# Mutating a nanobody against the 5'(3')-deoxyribonucleotidase of Bacillus phage SPbeta

The target was the 5'(3')-deoxyribonucleotidase from Bacillus phage SPbeta.

Target sequence: MKKVIAIDMDQVLADLLSDWVAYINTYDDPFLKEKDILCWDIKKYTNTNNNVYRHLDYDLFRNLNVIEGSQRVTKELMKKYEVYVVTTATNHPDSLKAKLEWLTEYFPFIPHSNVVLCGNKNIIKADIMIDDGIHNLESFEGMKILFDAPHNRNENRFIRVMNWEEIERKLL

Starting nanobody, numbered sequentially rather than by an antibody scheme: EVQLVESGGGLVQPGGSLRLSCAASGFTYDDKSDYWVRQAPGKGLEWVSEIGARSGTTKYADSVEGRFTISRDNAKNTLYLQMNSLRPEDTAVYYCAKLVRDPYGPGTAKPSRGQGTLVTVSS

Modelled complex:
Amino acid sequence: MKKVIAIDMDQVLADLLSDWVAYINTYDDPFLKEKDILCWDIKKYTNTNNNVYRHLDYDLFRNLNVIEGSQRVTKELMKKYEVYVVTTATNHPDSLKAKLEWLTEYFPFIPHSNVVLCGNKNIIKADIMIDDGIHNLESFEGMKILFDAPHNRNENRFIRVMNWEEIERKLL
Amino acid sequence: EVQLVESGGGLVQPGGSLRLSCAASGFTYDDKSDYWVRQAPGKGLEWVSEIGARSGTTKYADSVEGRFTISRDNAKNTLYLQMNSLRPEDTAVYYCAKLVRDPYGPGTAKPSRGQGTLVTVSS
Repeated sequence: MKKVIAIDMDQVLADLLSDWVAYINTYDDPFLKEKDILCWDIKKYTNTNNNVYRHLDYDLFRNLNVIEGSQRVTKELMKKYEVYVVTTATNHPDSLKAKLEWLTEYFPFIPHSNVVLCGNKNIIKADIMIDDGIHNLESFEGMKILFDAPHNRNENRFIRVMNWEEIERKLL
Repeated sequence: EVQLVESGGGLVQPGGSLRLSCAASGFTYDDKSDYWVRQAPGKGLEWVSEIGARSGTTKYADSVEGRFTISRDNAKNTLYLQMNSLRPEDTAVYYCAKLVRDPYGPGTAKPSRGQGTLVTVSS
């Protein structure tokens, strides 16, 4: 029987941070740099009184860039593993439709039955989890792979991968 | 290169109206949203309004909701801001803004903003 991989969407398959920072930089000065965002409370790194969370909507999520290598390596992983995309979506209801449409466009080889839109990932059972979120990995029982991002830079407890090429070398 | 040119600013009395335009060029179709931001004298940039590229959903700052209307004409590649019931507090340089992909860097989006158009609301 194939082992099961749970793969996070935001900042693992889809580049949320790049677009969100660019949105903020339409009105923030000095420009916010992605590398300086050391936690998901992005507001604390800005110099603006504007509501930076207002941008987390359908149009943002629908149009995110694909993280380099993710399509090719995920397709190869599906030959060896049962692959699920597991994403936290209930905090931004407008994102639910956008995320499914985005996956249909860029990851059409992942069946919709293998997409989990949830609030809390701690009930997810899989053999391997690939996630940028420290809290998701802490509660997971299985092989934990931390996908590198500025907000998890100082974490040393988990297997870290810098990109999809490292995932390929480790799992394929 | 992306070029954004704002127009339609001017002097208007309180309670008056203006329509701002933003002509865009130098890019192909993209699905990212368009914005209006403004800078009042001695203040930072304030996000004013946004229209979603795919959904057409409009959003407004609390300070302008009910008075301003954002719209977009995709055929003319032009963004508009209809400003009604203008107040002295609306005096600012108004900029349109758009996110564009960096053609040289994967996963990078960069903001582009025009030179601005001055709106003065005064008796």

All the complexes were computer models, so the binding outcomes drawn from them are predictions, not measurements.

## Ala53Lys and Arg101Ile

Ala53 in the binder's CDR2 only grazed target Asp59, while Arg101 in CDR3 hydrogen-bonded to target Asn65. The mutant ranked about level with the starting design, which remained the baseline.

Lys53 stayed marginal, and Ile101 made no lasting contact. Binder Tyr29 and Lys32 picked up hydrogen bonds to target Asn65, which may have covered for the arginine.

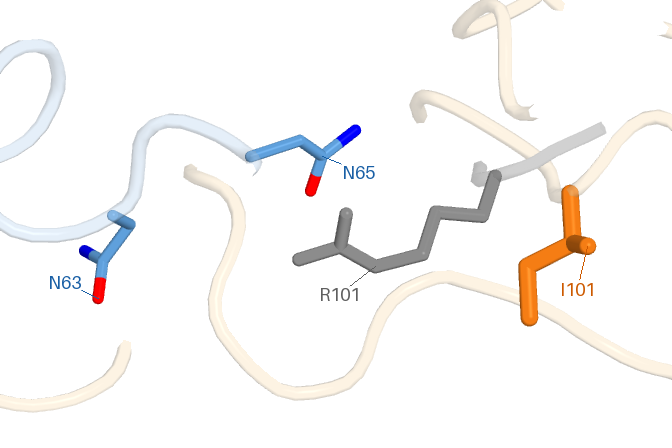
Arg101Ile near target Asn63 and Asn65, with the old side chain in gray, the new one in orange and target residues in blue. Throughout, dashed lines are the polar contacts of just the one model drawn; the text goes by what most predictions agree on, which may be fewer bonds.

## Asp31Leu

Asp31 in CDR1 rested against target Asn63 and hydrogen-bonded to it through the binder backbone. The mutation was computed to be neutral and was not kept. Leucine made the same contacts, which suggests that they did not need an acidic side chain.

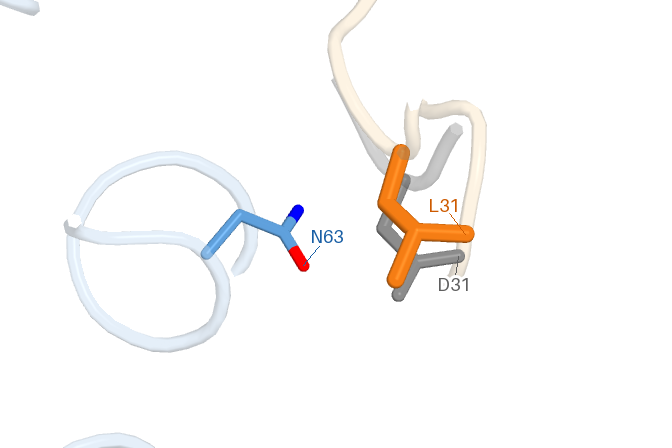
Asp31Leu beside target Asn63.

## Lys110Phe

Lys110 in CDR3 had only a glancing contact with target Ala22. Predicted binding hardly changed, and the baseline stood. Phenylalanine was just as peripheral, so its ring probably had little target surface to cover.

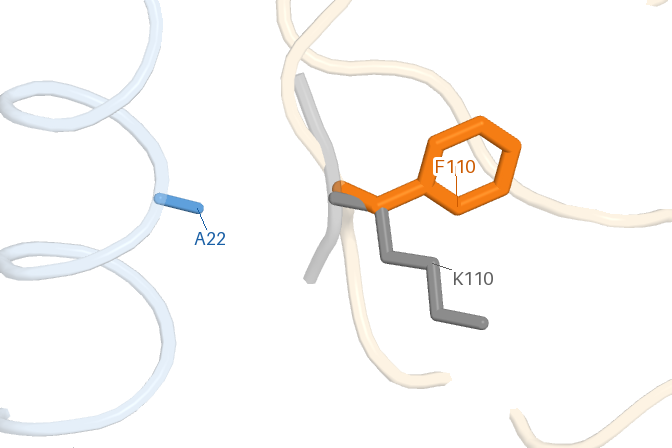
Lys110Phe near target Ala22.

## Lys32Gln and Ser55Arg

Lys32 in CDR1 formed a salt bridge with target Asp19 and a hydrogen bond to the backbone of target Asn63. Ser55 in CDR2 lay against target Tyr58 and hydrogen-bonded to target Asp59. This mutant ranked worse and was dropped.

Gln32 scarcely reached the lysine's partners. Arg55 gave up the bonds to target Asp59 and formed a salt bridge with target Asp94, but came close to the positive charge of target Lys97. Either mutation could have caused the decline.

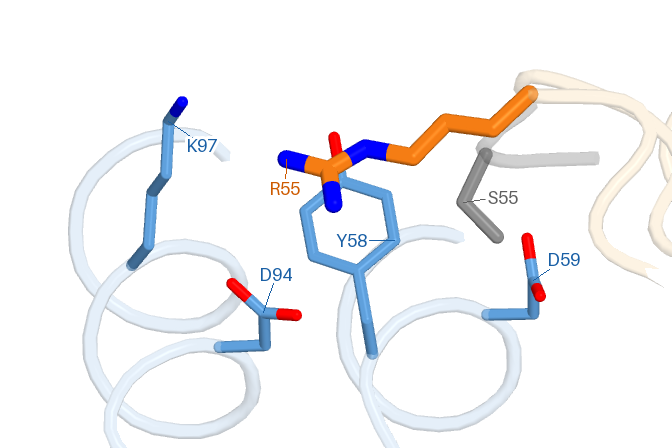
Ser55Arg with target Tyr58, Asp59, Asp94 and Lys97.

## Arg54Tyr and Thr108Lys

Binder Arg54 in CDR2 hydrogen-bonded to target Asp59 and Asn63 while lying against the similarly charged target Arg62. Thr108 in CDR3 just brushed target Ser18 and Asn65. The mutant was expected to be a stronger binder and became the baseline.

Tyr54 kept the hydrogen bonds and settled against target Tyr58, Arg62 and Asn63. Lys108 leaned on target Ser18 and formed a salt bridge with target Glu34. Relief of charge repulsion and the added ion pair were both plausible causes, but neither mutation was tested alone.

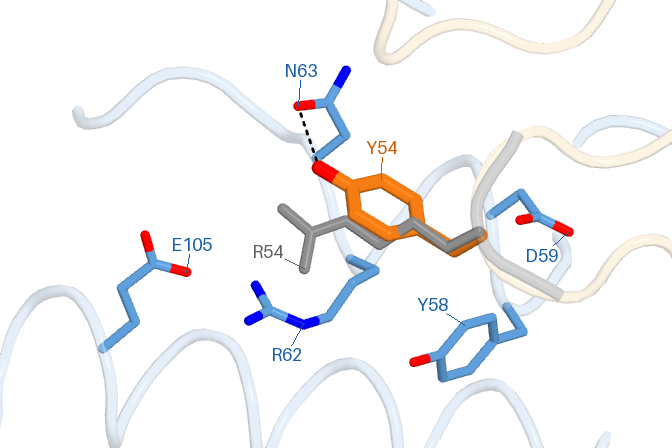
Arg54Tyr with target Tyr58, Asp59, Arg62, Asn63 and Glu105.

## Ala97His and Leu99Met

In CDR3, Ala97 touched Thr26 on a target helix, and Leu99 covered Asp19, Ala22 and Tyr23 of the same helix. The pair was computed to be strongly unfavorable and was discarded.

His97 added a hydrogen bond to the backbone of target Thr26, but Met99 lost target Asp19, and binder Pro111 came away from target Asn25, Thr26 and Phe31. The bulky histidine may have pushed this patch apart, though methionine could share the blame.

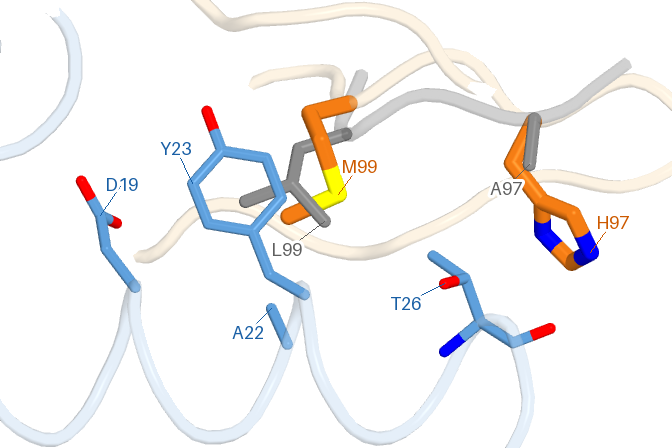
Ala97His and Leu99Met with target Asp19, Ala22, Tyr23 and Thr26.

## Lys32Ser and Arg101Ser

Binder Lys32 still held target Asp19 and the backbone of target Asn63, and binder Arg101 bonded to target Asn65. The double serine mutant ranked far worse, leaving the baseline in place.

Neither serine kept a stable contact, and binder Asp31 also let go of target Asn63. Since an earlier mutant had tolerated losing Arg101, while both mutants lacking Lys32 fell back, the lysine was the likelier cause. Removing both residues may have compounded the damage.

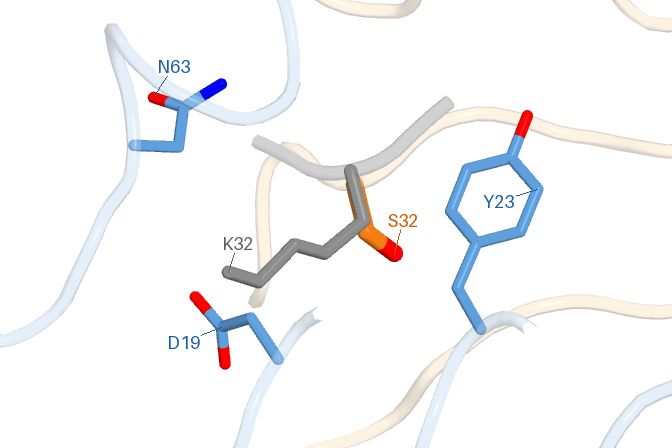
Lys32Ser with target Asp19, Tyr23 and Asn63.

## Ala97Thr and Pro111Asn

These CDR3 residues both touched target Thr26, with Pro111 also spanning target Ala22, Asn25 and Phe31. The result was expected to be a weaker binder and was set aside.

Thr97 still met target Thr26. Asn111 did too, and it bonded to the backbone of target Asn25, but it lost target Ala22 and Phe31. The new hydrogen bond may not have repaid that nonpolar packing, or the branched threonine may have fitted poorly at position 97.

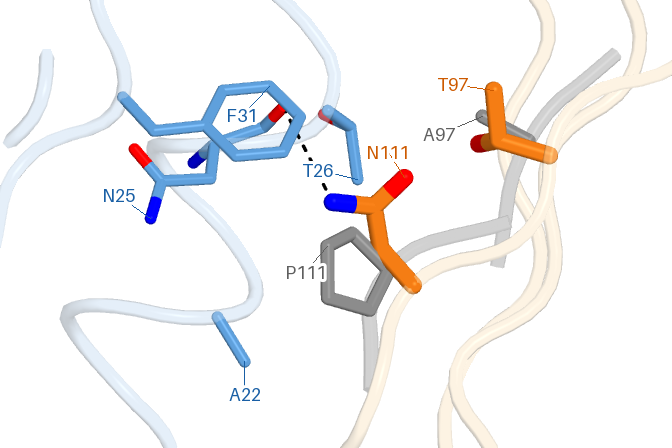
Ala97Thr and Pro111Asn with target Ala22, Asn25, Thr26 and Phe31.

## Pro111Thr

Here binder Pro111, seated on target Ala22, Asn25, Thr26 and Phe31, was changed alone. The ranking stayed about the same, and so did the baseline.

Thr111 hydrogen-bonded to the backbone of target Ala22 and remained against target Asn25, Thr26 and Phe31. Its methyl group, which asparagine lacks, probably helped it stand in for proline.

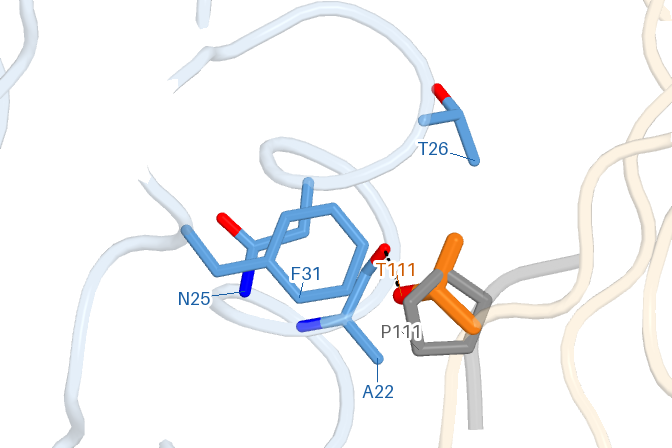
Pro111Thr with target Ala22, Asn25, Thr26 and Phe31.

## Ser33Ala and Leu99Val

Ser33 in CDR1 skimmed target Tyr23 and Asp59, while binder Leu99 lay across target Asp19, Ala22 and Tyr23. Together the mutations were computed to be neutral, and neither was retained.

Ala33 made firmer contact with target Tyr23, and Val99 kept target Ala22 and Tyr23 but lost Asp19. A smaller aliphatic residue therefore seemed adequate at position 99, at least alongside Ala33.

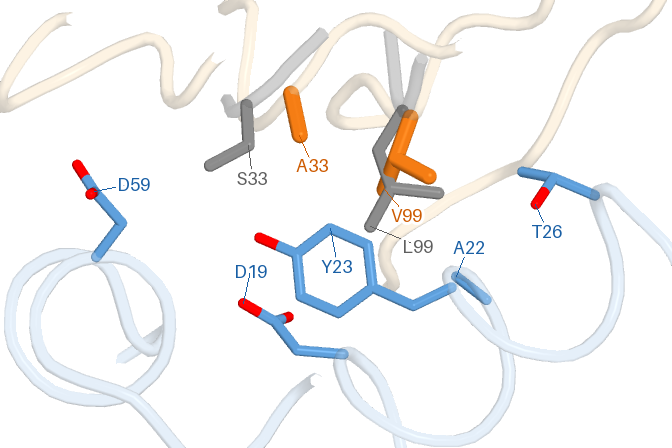
Ser33Ala and Leu99Val with target Asp19, Ala22, Tyr23, Thr26 and Asp59.

## Lys108Arg

Binder Lys108 touched target Ser18 and paired with target Glu34. The arginine mutant was expected to bind about equally well, so lysine stayed.

Arg108 preserved both contacts and added a salt bridge to target Asp15. Either positive side chain apparently served, perhaps because an extra surface ion pair gains little over contact with water.

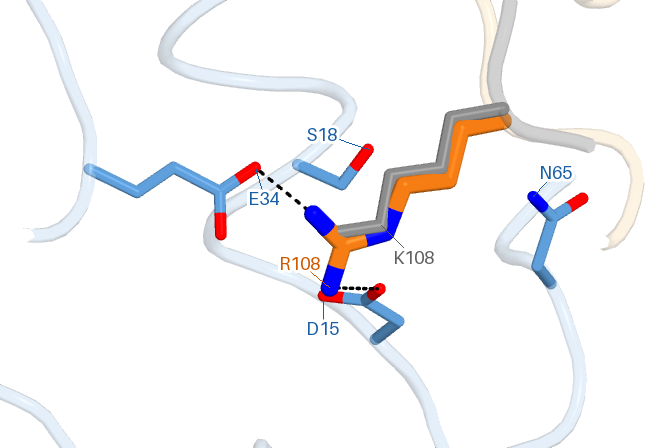
Lys108Arg with target Asp15, Ser18, Glu34 and Asn65.

## Glu50Gln and Leu99Arg

Glu50 in CDR2 sat near the like charge of target Asp57, and binder Leu99 rested on target Asp19, Ala22 and Tyr23. This combination was computed to be unfavorable and went no further.

The new contacts did not explain the result. Gln50 hydrogen-bonded to target Tyr23 and Asp57, and Arg99 formed a salt bridge with target Asp19. One possibility is that stripping water from arginine to place it against target Ala22 and Tyr23 cost more than those bonds returned.

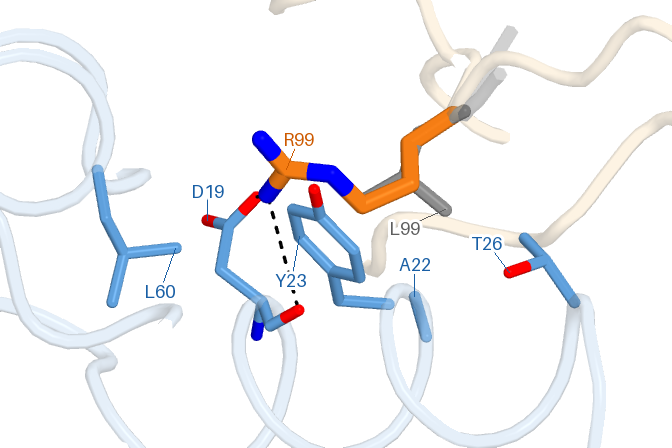
Leu99Arg with target Asp19, Ala22, Tyr23, Thr26 and Leu60.

## Asp31Leu and Ala53Gly

The backbones of binder Asp31 and Ala53 hydrogen-bonded to target Asn63 and Asp59, respectively. The mutant ranked on a par with the baseline and did not replace it.

Leu31 kept its backbone bond, whereas Gly53 was left with only a faint contact. A new hydrogen bond from binder Asp30 to target Asn63 may have offset the loss.

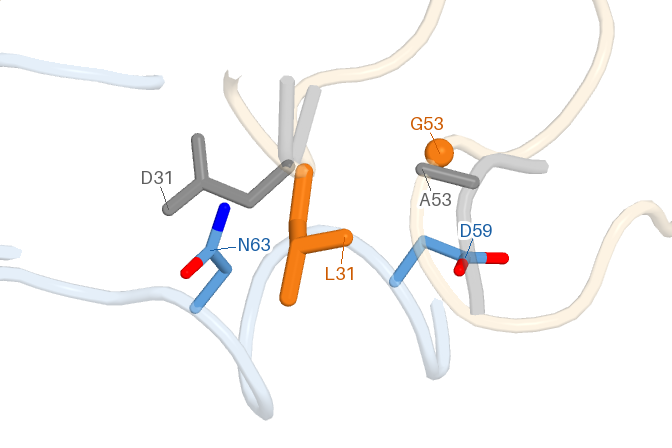
Asp31Leu and Ala53Gly with target Asp59 and Asn63.

## Gly52Ser and Pro111Thr

Gly52 in CDR2 hardly reached target Asp59, and binder Pro111 still covered target Ala22, Asn25, Thr26 and Phe31. This mutant ranked slightly better, and both mutations were carried forward.

Ser52 pressed against target Asp59 and hydrogen-bonded to it, while Thr111 repeated its earlier contacts. Because Pro111Thr alone had been neutral on the same baseline, the small gain probably came from serine, whose hydroxyl is a good donor for a carboxylate.

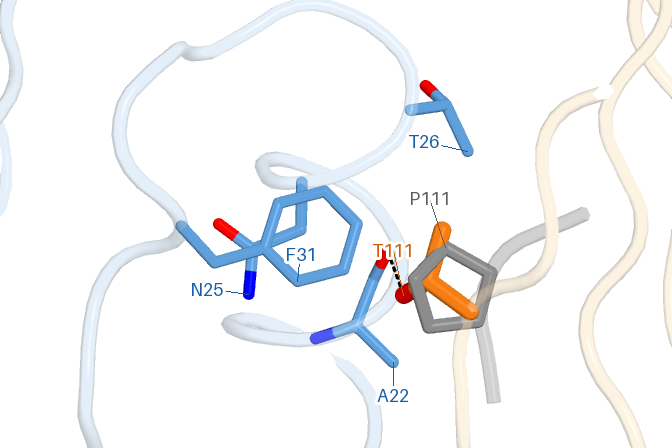
Pro111Thr in the double mutant, with target Ala22, Asn25, Thr26 and Phe31.

## Pro103Val

Pro103 in CDR3 had no consistent contact with the target. Its replacement was computed to be slightly favorable and entered the baseline.

Val103 itself only grazed target Asn65, but neighboring binder Tyr104 gained a hydrogen bond to target Glu105 and contact with target Tyr106. The benefit was probably indirect, with removal of the proline ring letting the loop reposition its tyrosine.

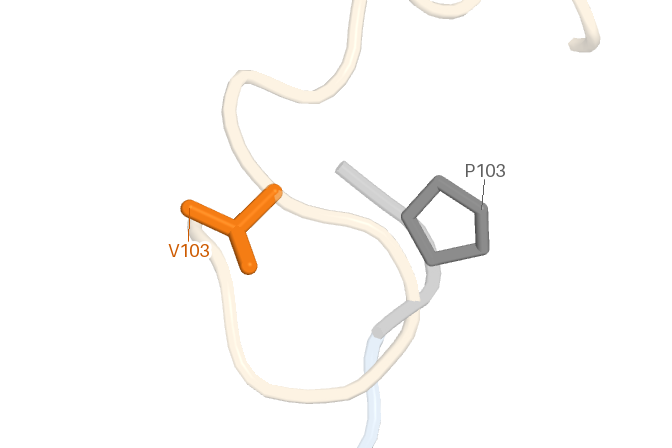
Pro103Val, with the earlier binder overlaid on the new pose and no target residue near enough to draw.

## Gly105Pro and Pro106Thr

In CDR3, Gly105 shared a backbone-to-backbone hydrogen bond with target Val66, and Pro106 touched target Glu68. The mutant was expected to be a slightly stronger binder and became the baseline.

Pro105 kept the backbone bond and added packing against target Val66 and Tyr106, while Thr106 touched target Val66 and Glu68. Moving the proline may have filled space that glycine left empty and steadied the loop, although the two mutations were not separated.

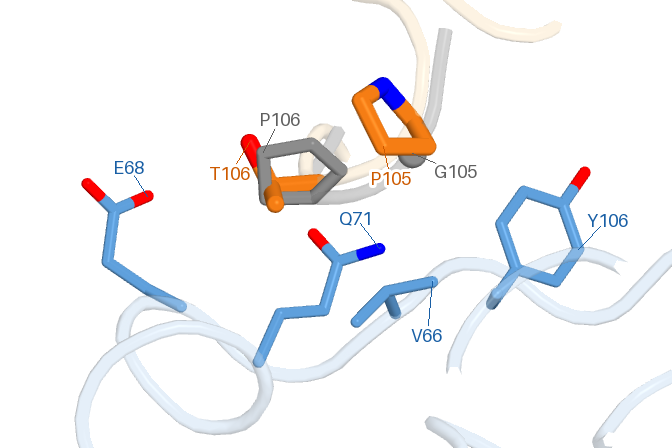
Gly105Pro and Pro106Thr with target Val66, Glu68, Gln71 and Tyr106.

## The best design and what the target wanted

The best design combined Gly52Ser, Arg54Tyr, Pro103Val, Gly105Pro, Pro106Thr, Thr108Lys and Pro111Thr. It ranked far better than the starting nanobody, and its interface was predicted with confidence.

Final sequence: EVQLVESGGGLVQPGGSLRLSCAASGFTYDDKSDYWVRQAPGKGLEWVSEISAYSGTTKYADSVEGRFTISRDNAKNTLYLQMNSLRPEDTAVYYCAKLVRDVYPTGKAKTSRGQGTLVTVSS

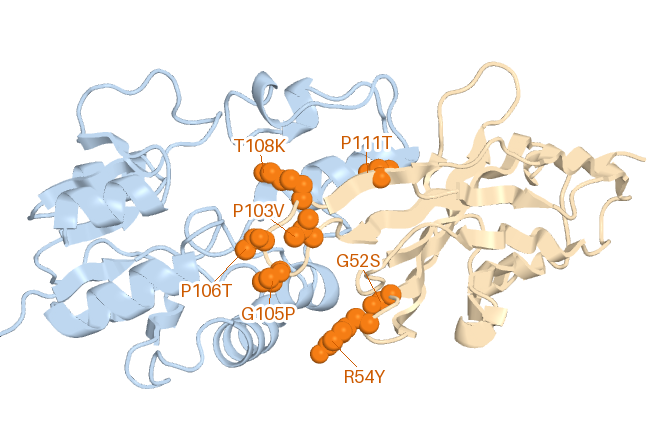
The whole final complex, with the target in pale blue, the binder in pale orange and side chains that differ from the start as orange spheres.

Along the target helix from Ser18 to Tyr27, the predictions favored compact packing: alanine at binder position 97, leucine or possibly valine at 99, and proline or threonine at 111. Binder Tyr35, Leu45 and Trp47 also covered this helix but were never varied. The nearby acids were best matched by positive charges, with binder Lys32 facing target Asp19, and lysine or arginine at binder position 108 facing target Asp15 and Glu34.

In CDR2, the models favored serines at 52 and 55 to bond with target Asp59, and an uncharged tyrosine at 54 beside target Arg62. Smaller gains came with a CDR3 loop that laid Tyr104, Pro105 and Thr106 against the target's Val66, Glu68, Glu105 and Tyr106. The substitutions tried at binder positions 31, 53 and 110 made little difference.

The predictions argued against removing binder Lys32, enlarging Ala97, placing arginine at 55 or 99, or using asparagine at 111, although each warning rests on double mutants. Extra hydrogen bonds and salt bridges did not reliably improve predicted binding, and they fared best where the existing packing and charge pairs were preserved.